The target was HPr from a bacterium of the Terrabacteria group, a small phosphocarrier protein that takes part in sugar uptake.

Target sequence: MPEARVILKNPSGLHARPAAVFVQAANGFTADIILQRDGKEANGKSILAVMGLGAKCGTELVIRAEGEDADQALVTLVELVQAGLGEAS

Starting nanobody: QVQLQESGGGLVQAGGSLRLSCAASGYTFSIRARAWYRQAPGKEREFVAAITRGGVEVYADSVKGRFTISRDNAKNTVYLQMNSLKPEDTAVYYCAARSESTGPKFGYWGQGTQVTVSS

The two are predicted to dock like this:
């Protein structure tokens, strides 16, 4: 299962709109997407689970993916986080 | 419009190291991510590692801790440092790239370089 470590850089972290941007992108892939923060896990395709991680600006996330398109999903989601999840900083 | 060329493959004993290079040419400004894949005889091509435009590294579980992807943007080159090599790492290694025009897929591919790890 491929994985990446990425730091949230947008001011709001994984709040409603940035979390929705992430979840919408994740749902474009068939792979299972798992987010991890300090040992907690969340289904990356579930808005409630993603918001429940409580991840703020500066938090390191681990993103894991499994499935036919897992490599594409993972690189895409990392790029989205690095770009700020649609939120200006 | 992007050309990729691998180098650095060869024969190495188990426990040894190799460093692969992948030089990119052509319209390289559009490249958003670079990756390494490998394919052993009779097996499907598998993801090894990637590096995003922002420098975030992605690894398959099978190589994490042994392989390191890196880049030199001035030379449009990415590297794969392969340490603690095992016979199971024997494969043709391909570099790949994706751009704005290819969407989420890796649409540009090199011709591959053979890595053979003997026991």
């Amino acid at each position: 299962m491929p994985e990446a470590r990425v730091i949230l850089k947008n001011p709001s972290g994984l709040h409603a709109r940035p979390a929705a941007v992430f979840v919408q992108a994740a749902n474009g892939f068939t792979a299972d997407i798992i987010l991890q923060r300090d040992g907690k896990e969340a289904n990356g395709k579930s808005i409630l689970a993603v918001m429940g991680l409580g991840a703020k600006c500066g938090t390191e996330l681990v993103i894991r993916a499994e499935g036919e398109d897992a490599d594409q999903a993972l690189v895409t989601l990392v790029e989205l986080v690095q770009a700020g999840l649609g939120e200006a900083s | 419009q992007v050309q990729l060329q691998e180098s650095g493959g060869g024969l190495v004993q188990a426990g040894g190291s190799l460093r692969l290079s992948c030089a990119a040419s052509g319209y390289t400004f559009s490249i958003r991510a670079r990756a390494w894949y490998r394919q052993a005889p009779g097996k499907e091509r598998e993801f090894v590692a990637a590096i995003t435009r922002g420098g975030v590294e992605v690894y398959a579980d099978s190589v994490k801790g042994r392989f390191t992807i890196s880049r030199d943007n001035a030379k449009n080159t990415v590297y794969l440092q392969m340490n603690s090599l095992k016979p199971e790492d024997t494969a043709v290694y391909y570099c790949a790239a994706r751009s704005e025009s290819t969407g989420p897929k890796f649409g540009y591919w090199g011709q591959g370089t053979q890595v053979t790890v003997s026991s």

The site comprised a helical face, from Asp71 to Gln82, and the neighbouring N-terminal segment. It offered a hydrophobic patch (Leu74, Val75, Val78) bordered by acidic residues (Glu3, Asp71, Glu79). All structures and binding changes were computed, not measured in the laboratory.

Numbering runs sequentially along each chain, without an antibody scheme. Every substitution was made in the nanobody, on the best design so far, called the parent sequence.

## Variant 1: positions 32, 33 and 54

Arginine 32 to tyrosine, alanine 33 to leucine and glycine 54 to serine were together predicted to diminish binding greatly. In the parent sequence, Arg32 formed a salt bridge with target Glu79, Ala33 grazed the helix, and the Gly54 backbone hydrogen-bonded to target Gln82. The variant could not be placed reliably, leaving the cause unresolved.

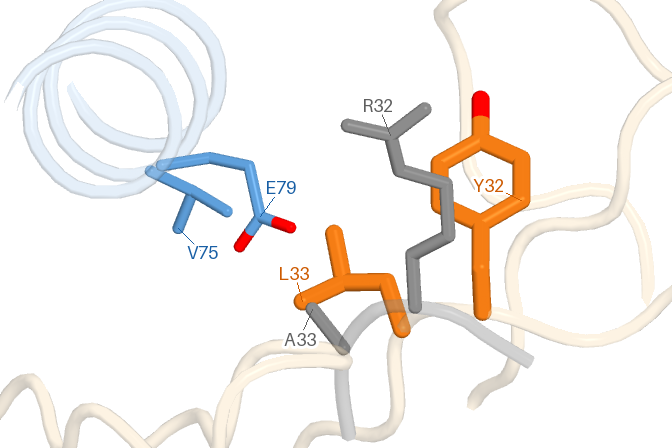
Alanine 33 to leucine and arginine 32 to tyrosine near target Val75 and Glu79, with old side chains gray, new ones orange and target residues blue. Here and below, any dashes link polar atoms that lie close in one sampled model; the text follows the consensus of the predictions, so the two can differ.

## Variant 2: positions 32, 33, 57 and 104

A variant combining arginine 32 to isoleucine, alanine 33 to tyrosine, glutamate 57 to aspartate and proline 104 to arginine scored far below the parent sequence. No dependable complex emerged. Crowding at position 33 was a possible cause, as was losing the contact of Pro104 with target Phe29.

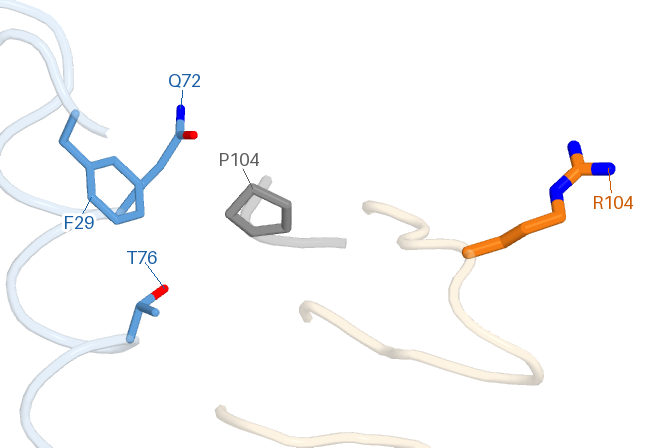
Proline 104 to arginine, overlaid on the parent's pose, with target Phe29, Gln72 and Thr76.

## Variant 3: positions 50, 58 and 98

With alanine 50 to tryptophan, valine 58 to arginine and arginine 98 to asparagine, the modelled interaction got weaker. Trp50 lay against target Leu74 and Val75, and Arg58 paired with target Asp71. However, position 98 lost its salt bridge, and the nanobody shifted, giving up backbone hydrogen bonds to target Glu3 and Gln82. The gains apparently did not cover these losses.

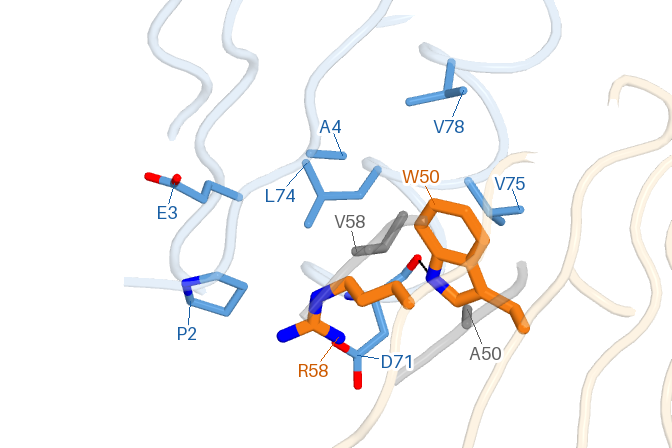
Valine 58 to arginine and alanine 50 to tryptophan, with target Pro2, Asp71, Leu74 and Val75.

## Variant 4: position 32

Arginine 32 to lysine was predicted to boost binding. The contacts did not explain why: arginine had formed a salt bridge with target Glu79, whereas lysine, though still positive, only brushed it. This variant became the parent sequence.

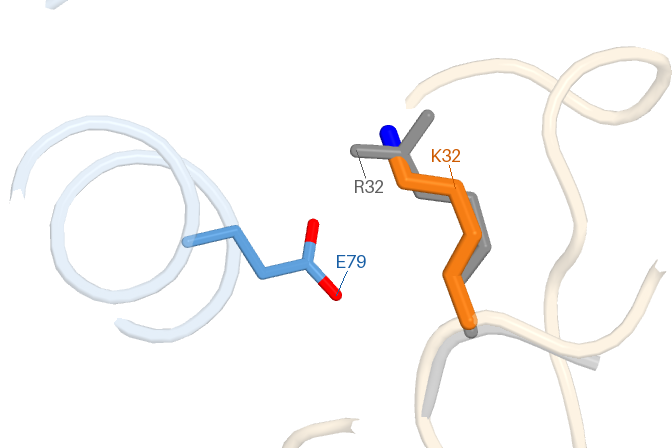
Arginine 32 to lysine beside target Glu79.

## Variant 5: position 98

On its own, arginine 98 to asparagine was expected to hurt. Arg98 had rested on target Val75, hydrogen-bonded to target Thr76 and formed a salt bridge with target Glu79. The shorter, neutral asparagine kept only a glancing contact with that valine, probably lacking the reach and charge to replace arginine here.

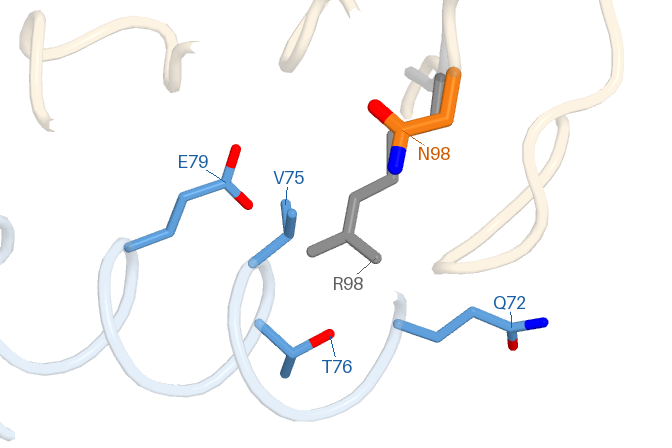
Arginine 98 to asparagine, with target Gln72, Val75, Thr76 and Glu79.

## Variant 6: positions 54, 58 and 98

Glycine 54 to leucine, valine 58 to isoleucine and arginine 98 to alanine together scored below the parent sequence. Ile58 reached target Val75 as well as Leu74, but Ala98 held none of the arginine's contacts. Binder positions 52 and 54 also lost their hydrogen bonds to target Gln82, so polar losses may have outweighed the added packing.

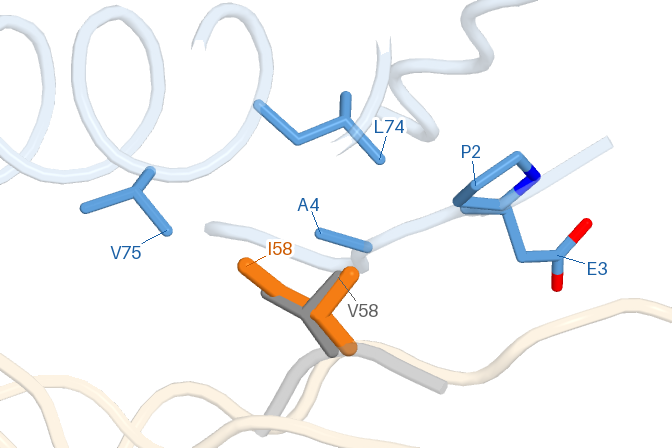
Valine 58 to isoleucine, with target Ala4, Leu74 and Val75.

## Variant 7: positions 50, 54 and 106

After alanine 50 to lysine, glycine 54 to isoleucine and phenylalanine 106 to isoleucine, the modelled interaction became much weaker. Ala50 and Phe106 had both lightly touched target Val75. A charge beside that hydrophobic residue may have been costly, but the new geometry was too uncertain to tell.

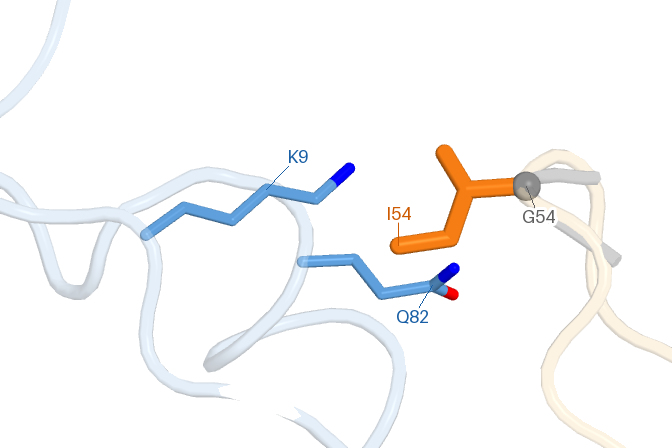
Glycine 54 to isoleucine, overlaid on the parent's pose, with target Lys9 and Gln82.

## Variant 8: position 54

Glycine 54 to leucine alone was predicted to diminish binding. A backbone hydrogen bond to target Gln82 gave way to packing against the same residue. Glycine permits backbone angles that other residues disfavour, and that freedom may have supported the bond.

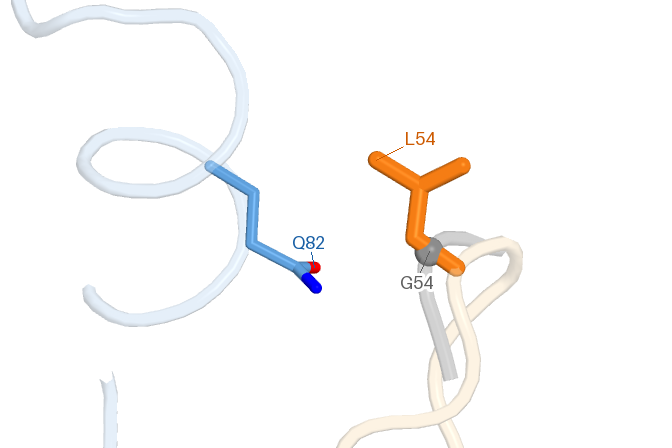
Glycine 54 to leucine beside target Gln82.

## Variant 9: positions 33, 58 and 98

Alanine 33 to serine, valine 58 to isoleucine and arginine 98 to asparagine together scored above the parent sequence. Ser33 and Asn98 both hydrogen-bonded to target Glu79, while position 58 extended its packing from target Leu74 to Ala4 and Val75. Some contacts with target Pro2 and Glu3 were lost.

Since Asn98 alone had been unfavourable, its partners probably compensated for it or improved its setting, though neither was tested singly. All three substitutions entered the parent sequence, in which Lys32 now formed a salt bridge with target Glu79.

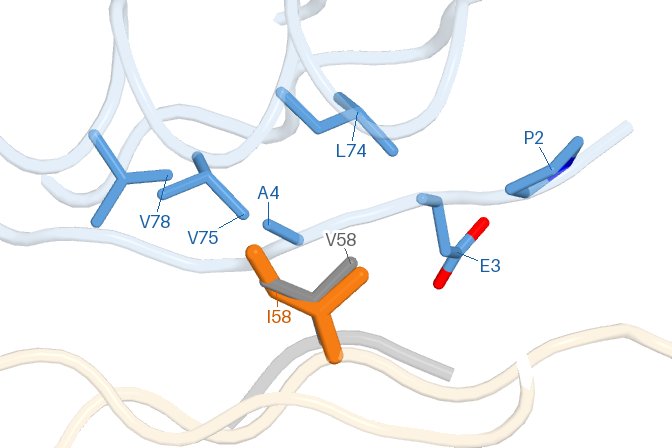
Valine 58 to isoleucine, with target Ala4, Leu74, Val75 and Val78.

## Variant 10: position 29

Changing the nanobody's phenylalanine 29 to serine was expected to hurt. Neither residue touched the target consistently, so the contacts offered no explanation. The aromatic ring may have helped to shape the first binding loop, CDR1.

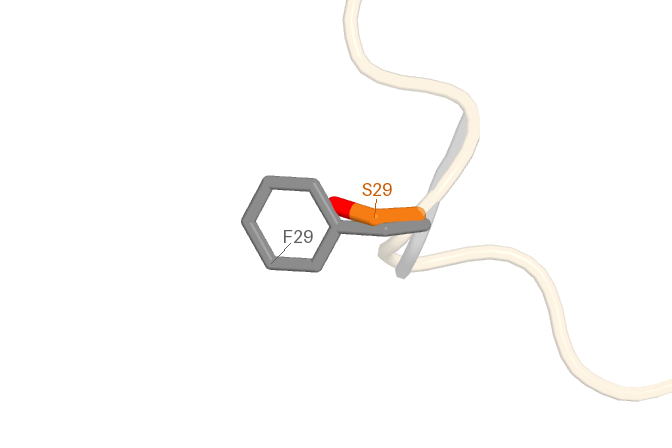
Binder phenylalanine 29 to serine, with the old binder overlaid on the new pose and no target residue near enough to draw.

## Variant 11: positions 33, 52, 54 and 98

Serine 33 to methionine, threonine 52 to alanine, glycine 54 to leucine and asparagine 98 to phenylalanine were predicted to diminish binding sharply. All four original residues had hydrogen-bonded to target Glu79 or Gln82. Nonpolar replacements plausibly dismantled that network, although no trustworthy arrangement was found to confirm it.

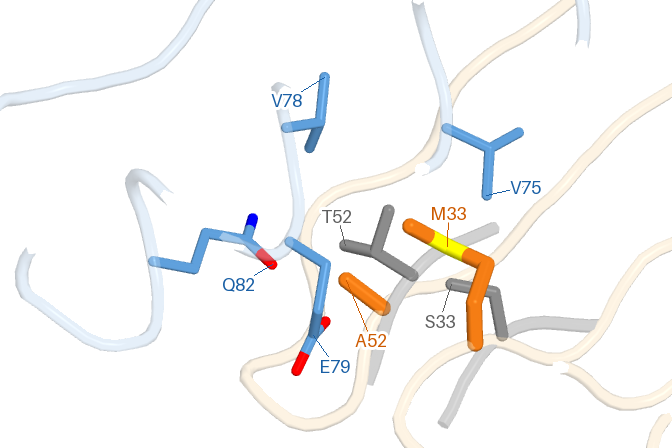
Serine 33 to methionine and threonine 52 to alanine, with target Val75, Val78, Glu79 and Gln82.

## Variant 12: position 56

Valine 56 to tyrosine scored far below the parent sequence. Tyrosine kept valine's contacts with target Val78 and Gln82 and also reached the target strand from Ala4 to Val6, hydrogen-bonding to its backbone. Elsewhere, despite new contacts with target Gln72, Lys32 lost its salt bridge and Ile58 left target Ala4. Accommodating the ring may have disturbed more valuable interactions than it added.

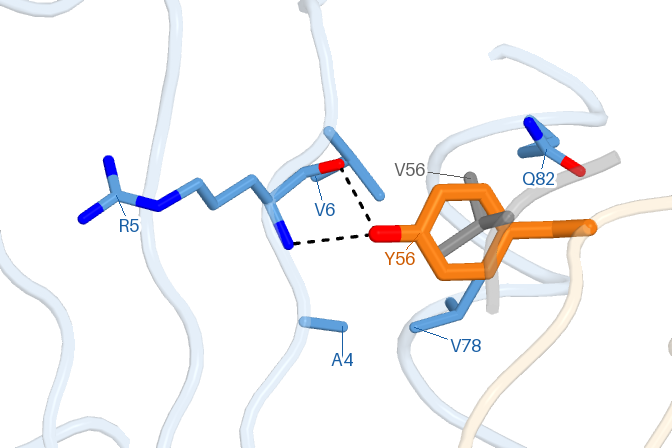
Valine 56 to tyrosine, with target Ala4, Arg5, Val6, Val78 and Gln82.

## Variant 13: position 104

Proline 104 to leucine made the modelled interaction weaker. Both residues lay against target Phe29, and the changes elsewhere were mixed: added contacts with target Gln72 and Glu79, and lost packing against target Met1. These gave no clear cause, though proline's rigidity may have steadied the CDR3 loop.

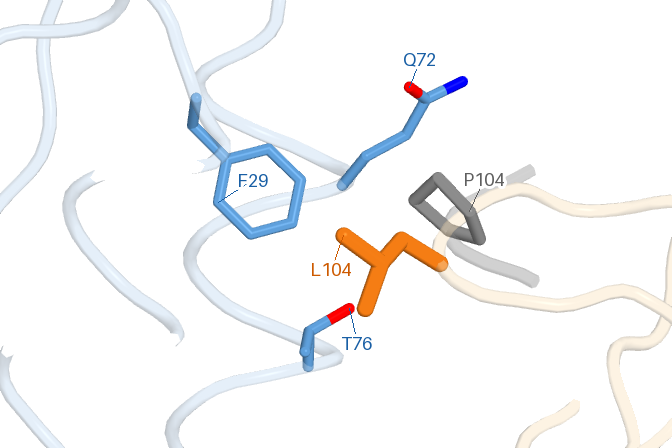
Proline 104 to leucine, with target Phe29, Gln72 and Thr76.

## Variant 14: positions 32, 33, 58 and 98

Lysine 32 to histidine, serine 33 to arginine, isoleucine 58 to leucine and asparagine 98 to tryptophan were expected to hurt severely. The variant had no well-defined position on the target. Three polar partners of target Glu79 had been replaced at once, two by much larger residues, which may have disrupted the fit around that carboxylate.

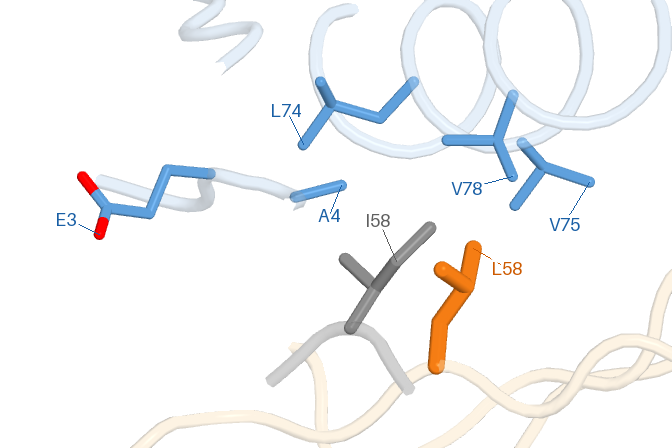
Isoleucine 58 to leucine, with target Ala4, Leu74, Val75 and Val78.

## Variant 15: positions 32, 33 and 56

With lysine 32 to alanine, serine 33 to aspartate and valine 56 to isoleucine, the modelled interaction grew far weaker. A positive partner of target Glu79 was removed, and a negative side chain replaced a hydrogen-bonding one. Repulsion was a reasonable inference, but the new contacts could not be established.

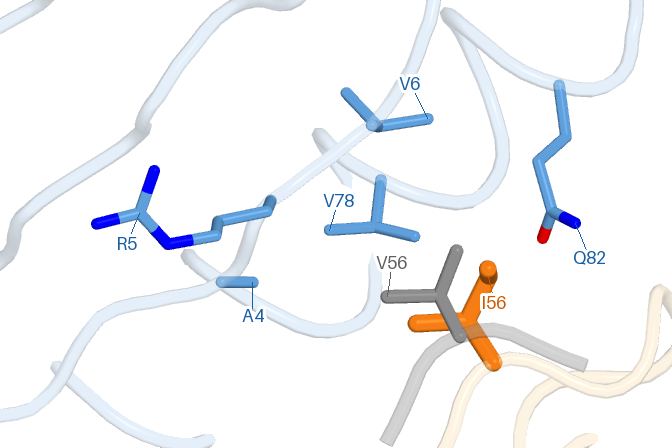
Valine 56 to isoleucine, with target Arg5, Val78 and Gln82.

## Variant 16: positions 33, 52, 55 and 104

Serine 33 to arginine, threonine 52 to alanine, glycine 55 to tyrosine and proline 104 to tyrosine together scored far below the parent sequence. The hydroxyl groups facing target Glu79 and Gln82 were gone, and three large side chains had been added. Without a credible complex, these effects could not be separated.

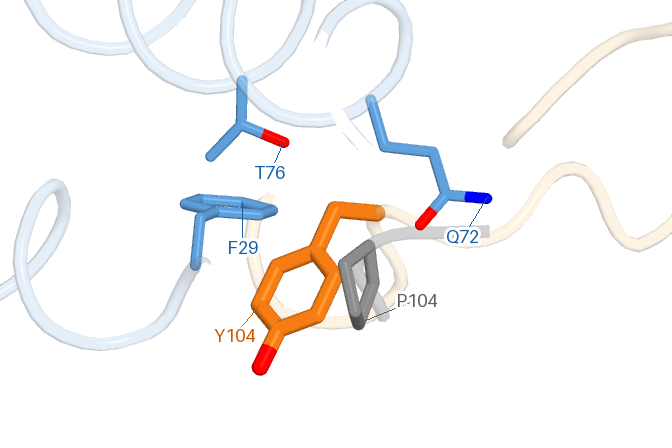
Proline 104 to tyrosine, overlaid on the parent's pose, with target Phe29, Gln72 and Thr76.

## Variant 17: positions 33, 54, 55 and 56

Serine 33 to arginine, glycine 54 to tyrosine, glycine 55 to serine and valine 56 to glycine were predicted to diminish binding greatly. Arg33 gained a salt bridge with target Glu79, but Lys32 lost its own. Tyr54 spread along the helix, while Gly56 scarcely reached target Val78 and Gln82. The new contacts seemed a poor exchange for the established ones.

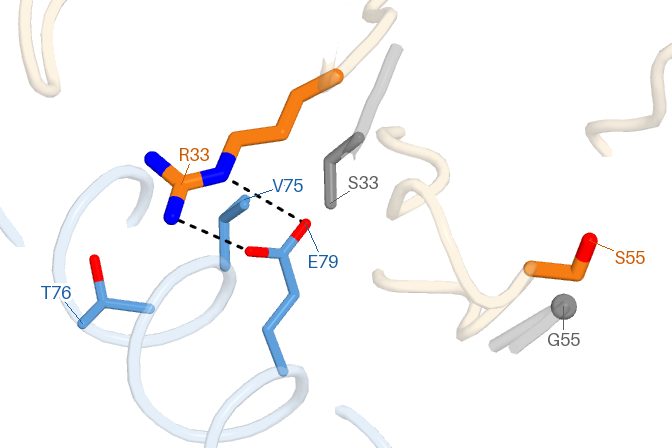
Serine 33 to arginine and glycine 55 to serine, with target Val75, Thr76 and Glu79.

## Variant 18: positions 50, 52 and 98

Alanine 50 to methionine, threonine 52 to tyrosine and asparagine 98 to tyrosine were expected to hurt badly. Thr52 had hydrogen-bonded to target Gln82, and Asn98 to target Glu79. Enlarging three residues facing the helix may have overfilled the interface, although the variant's placement remained uncertain.

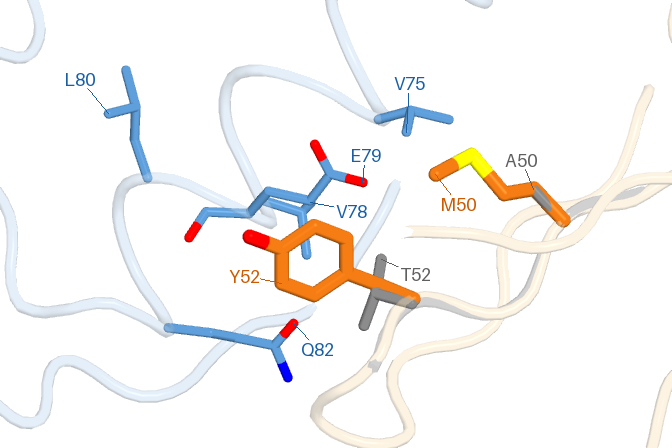
Threonine 52 to tyrosine and alanine 50 to methionine, overlaid on the parent's pose, with target Val75, Val78, Glu79 and Gln82.

## Variant 19: positions 34, 54, 105 and 107

With arginine 34 to methionine, glycine 54 to leucine, lysine 105 to glycine and glycine 107 to proline, the modelled interaction got stronger. Target Gln72, which Lys105 had only skimmed, now hydrogen-bonded with the binder's Gly105 backbone and Tyr37, and packed against its Phe106. Met34 and Pro107 made no lasting target contact, while Leu54 again traded a hydrogen bond for packing against target Gln82.

A reshaped CDR3 may have been responsible, but no single substitution could be credited, and Leu54 alone had been unfavourable in an earlier parent sequence. All four were kept.

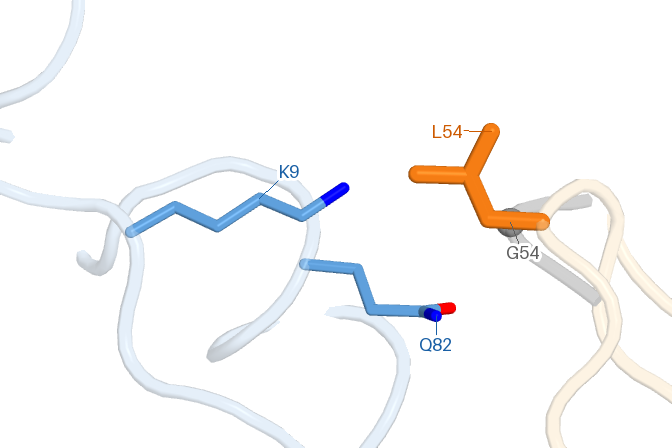
Glycine 54 to leucine, with target Lys9 and Gln82.

## What the predictions favoured

Variant 19 was the best design overall, scoring far above the starting nanobody with a confidently predicted interface. It carried Lys32, Ser33, Met34, Leu54, Ile58, Asn98, Gly105 and Pro107.

Final sequence: QVQLQESGGGLVQAGGSLRLSCAASGYTFSIKSMAWYRQAPGKEREFVAAITRLGVEIYADSVKGRFTISRDNAKNTVYLQMNSLKPEDTAVYYCAANSESTGPGFPYWGQGTQVTVSS

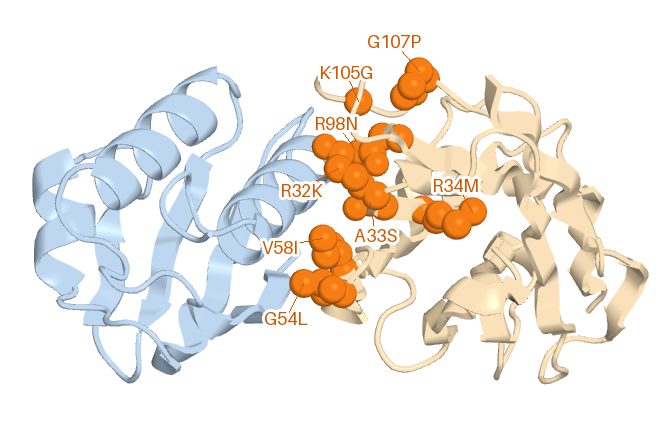
The whole final complex, with the target pale blue, the binder pale orange and side chains that differ from the start as orange spheres.

The predictions favoured compact side chains over the hydrophobic patch, with binder Ile58 against target Ala4, Leu74 and Val75, and binder Thr52 and Val56 against target Val78. Around that patch they favoured matched polar partners. Target Glu79 was met by a positive Lys32 and the small hydrogen-bonding Ser33 and Asn98, and target Gln82 by Thr52. At the other end of the helix, binder Tyr37, Phe47, Phe106 and the Gly105 backbone engaged target Asp71 and Gln72, while the binder's charged Asp61 and Lys64 held target Met1 and Glu3.

The predictions disfavoured tyrosine at binder position 56, serine in place of binder Phe29 and leucine in place of binder Pro104. Bulky residues at 33, 50, 52 or 98, apart from the original Arg98, and an acid at 33 also fared poorly, though only ever in combinations. Asn98 and Leu54 appeared in improved designs only alongside other substitutions, so neither was favoured as an isolated change.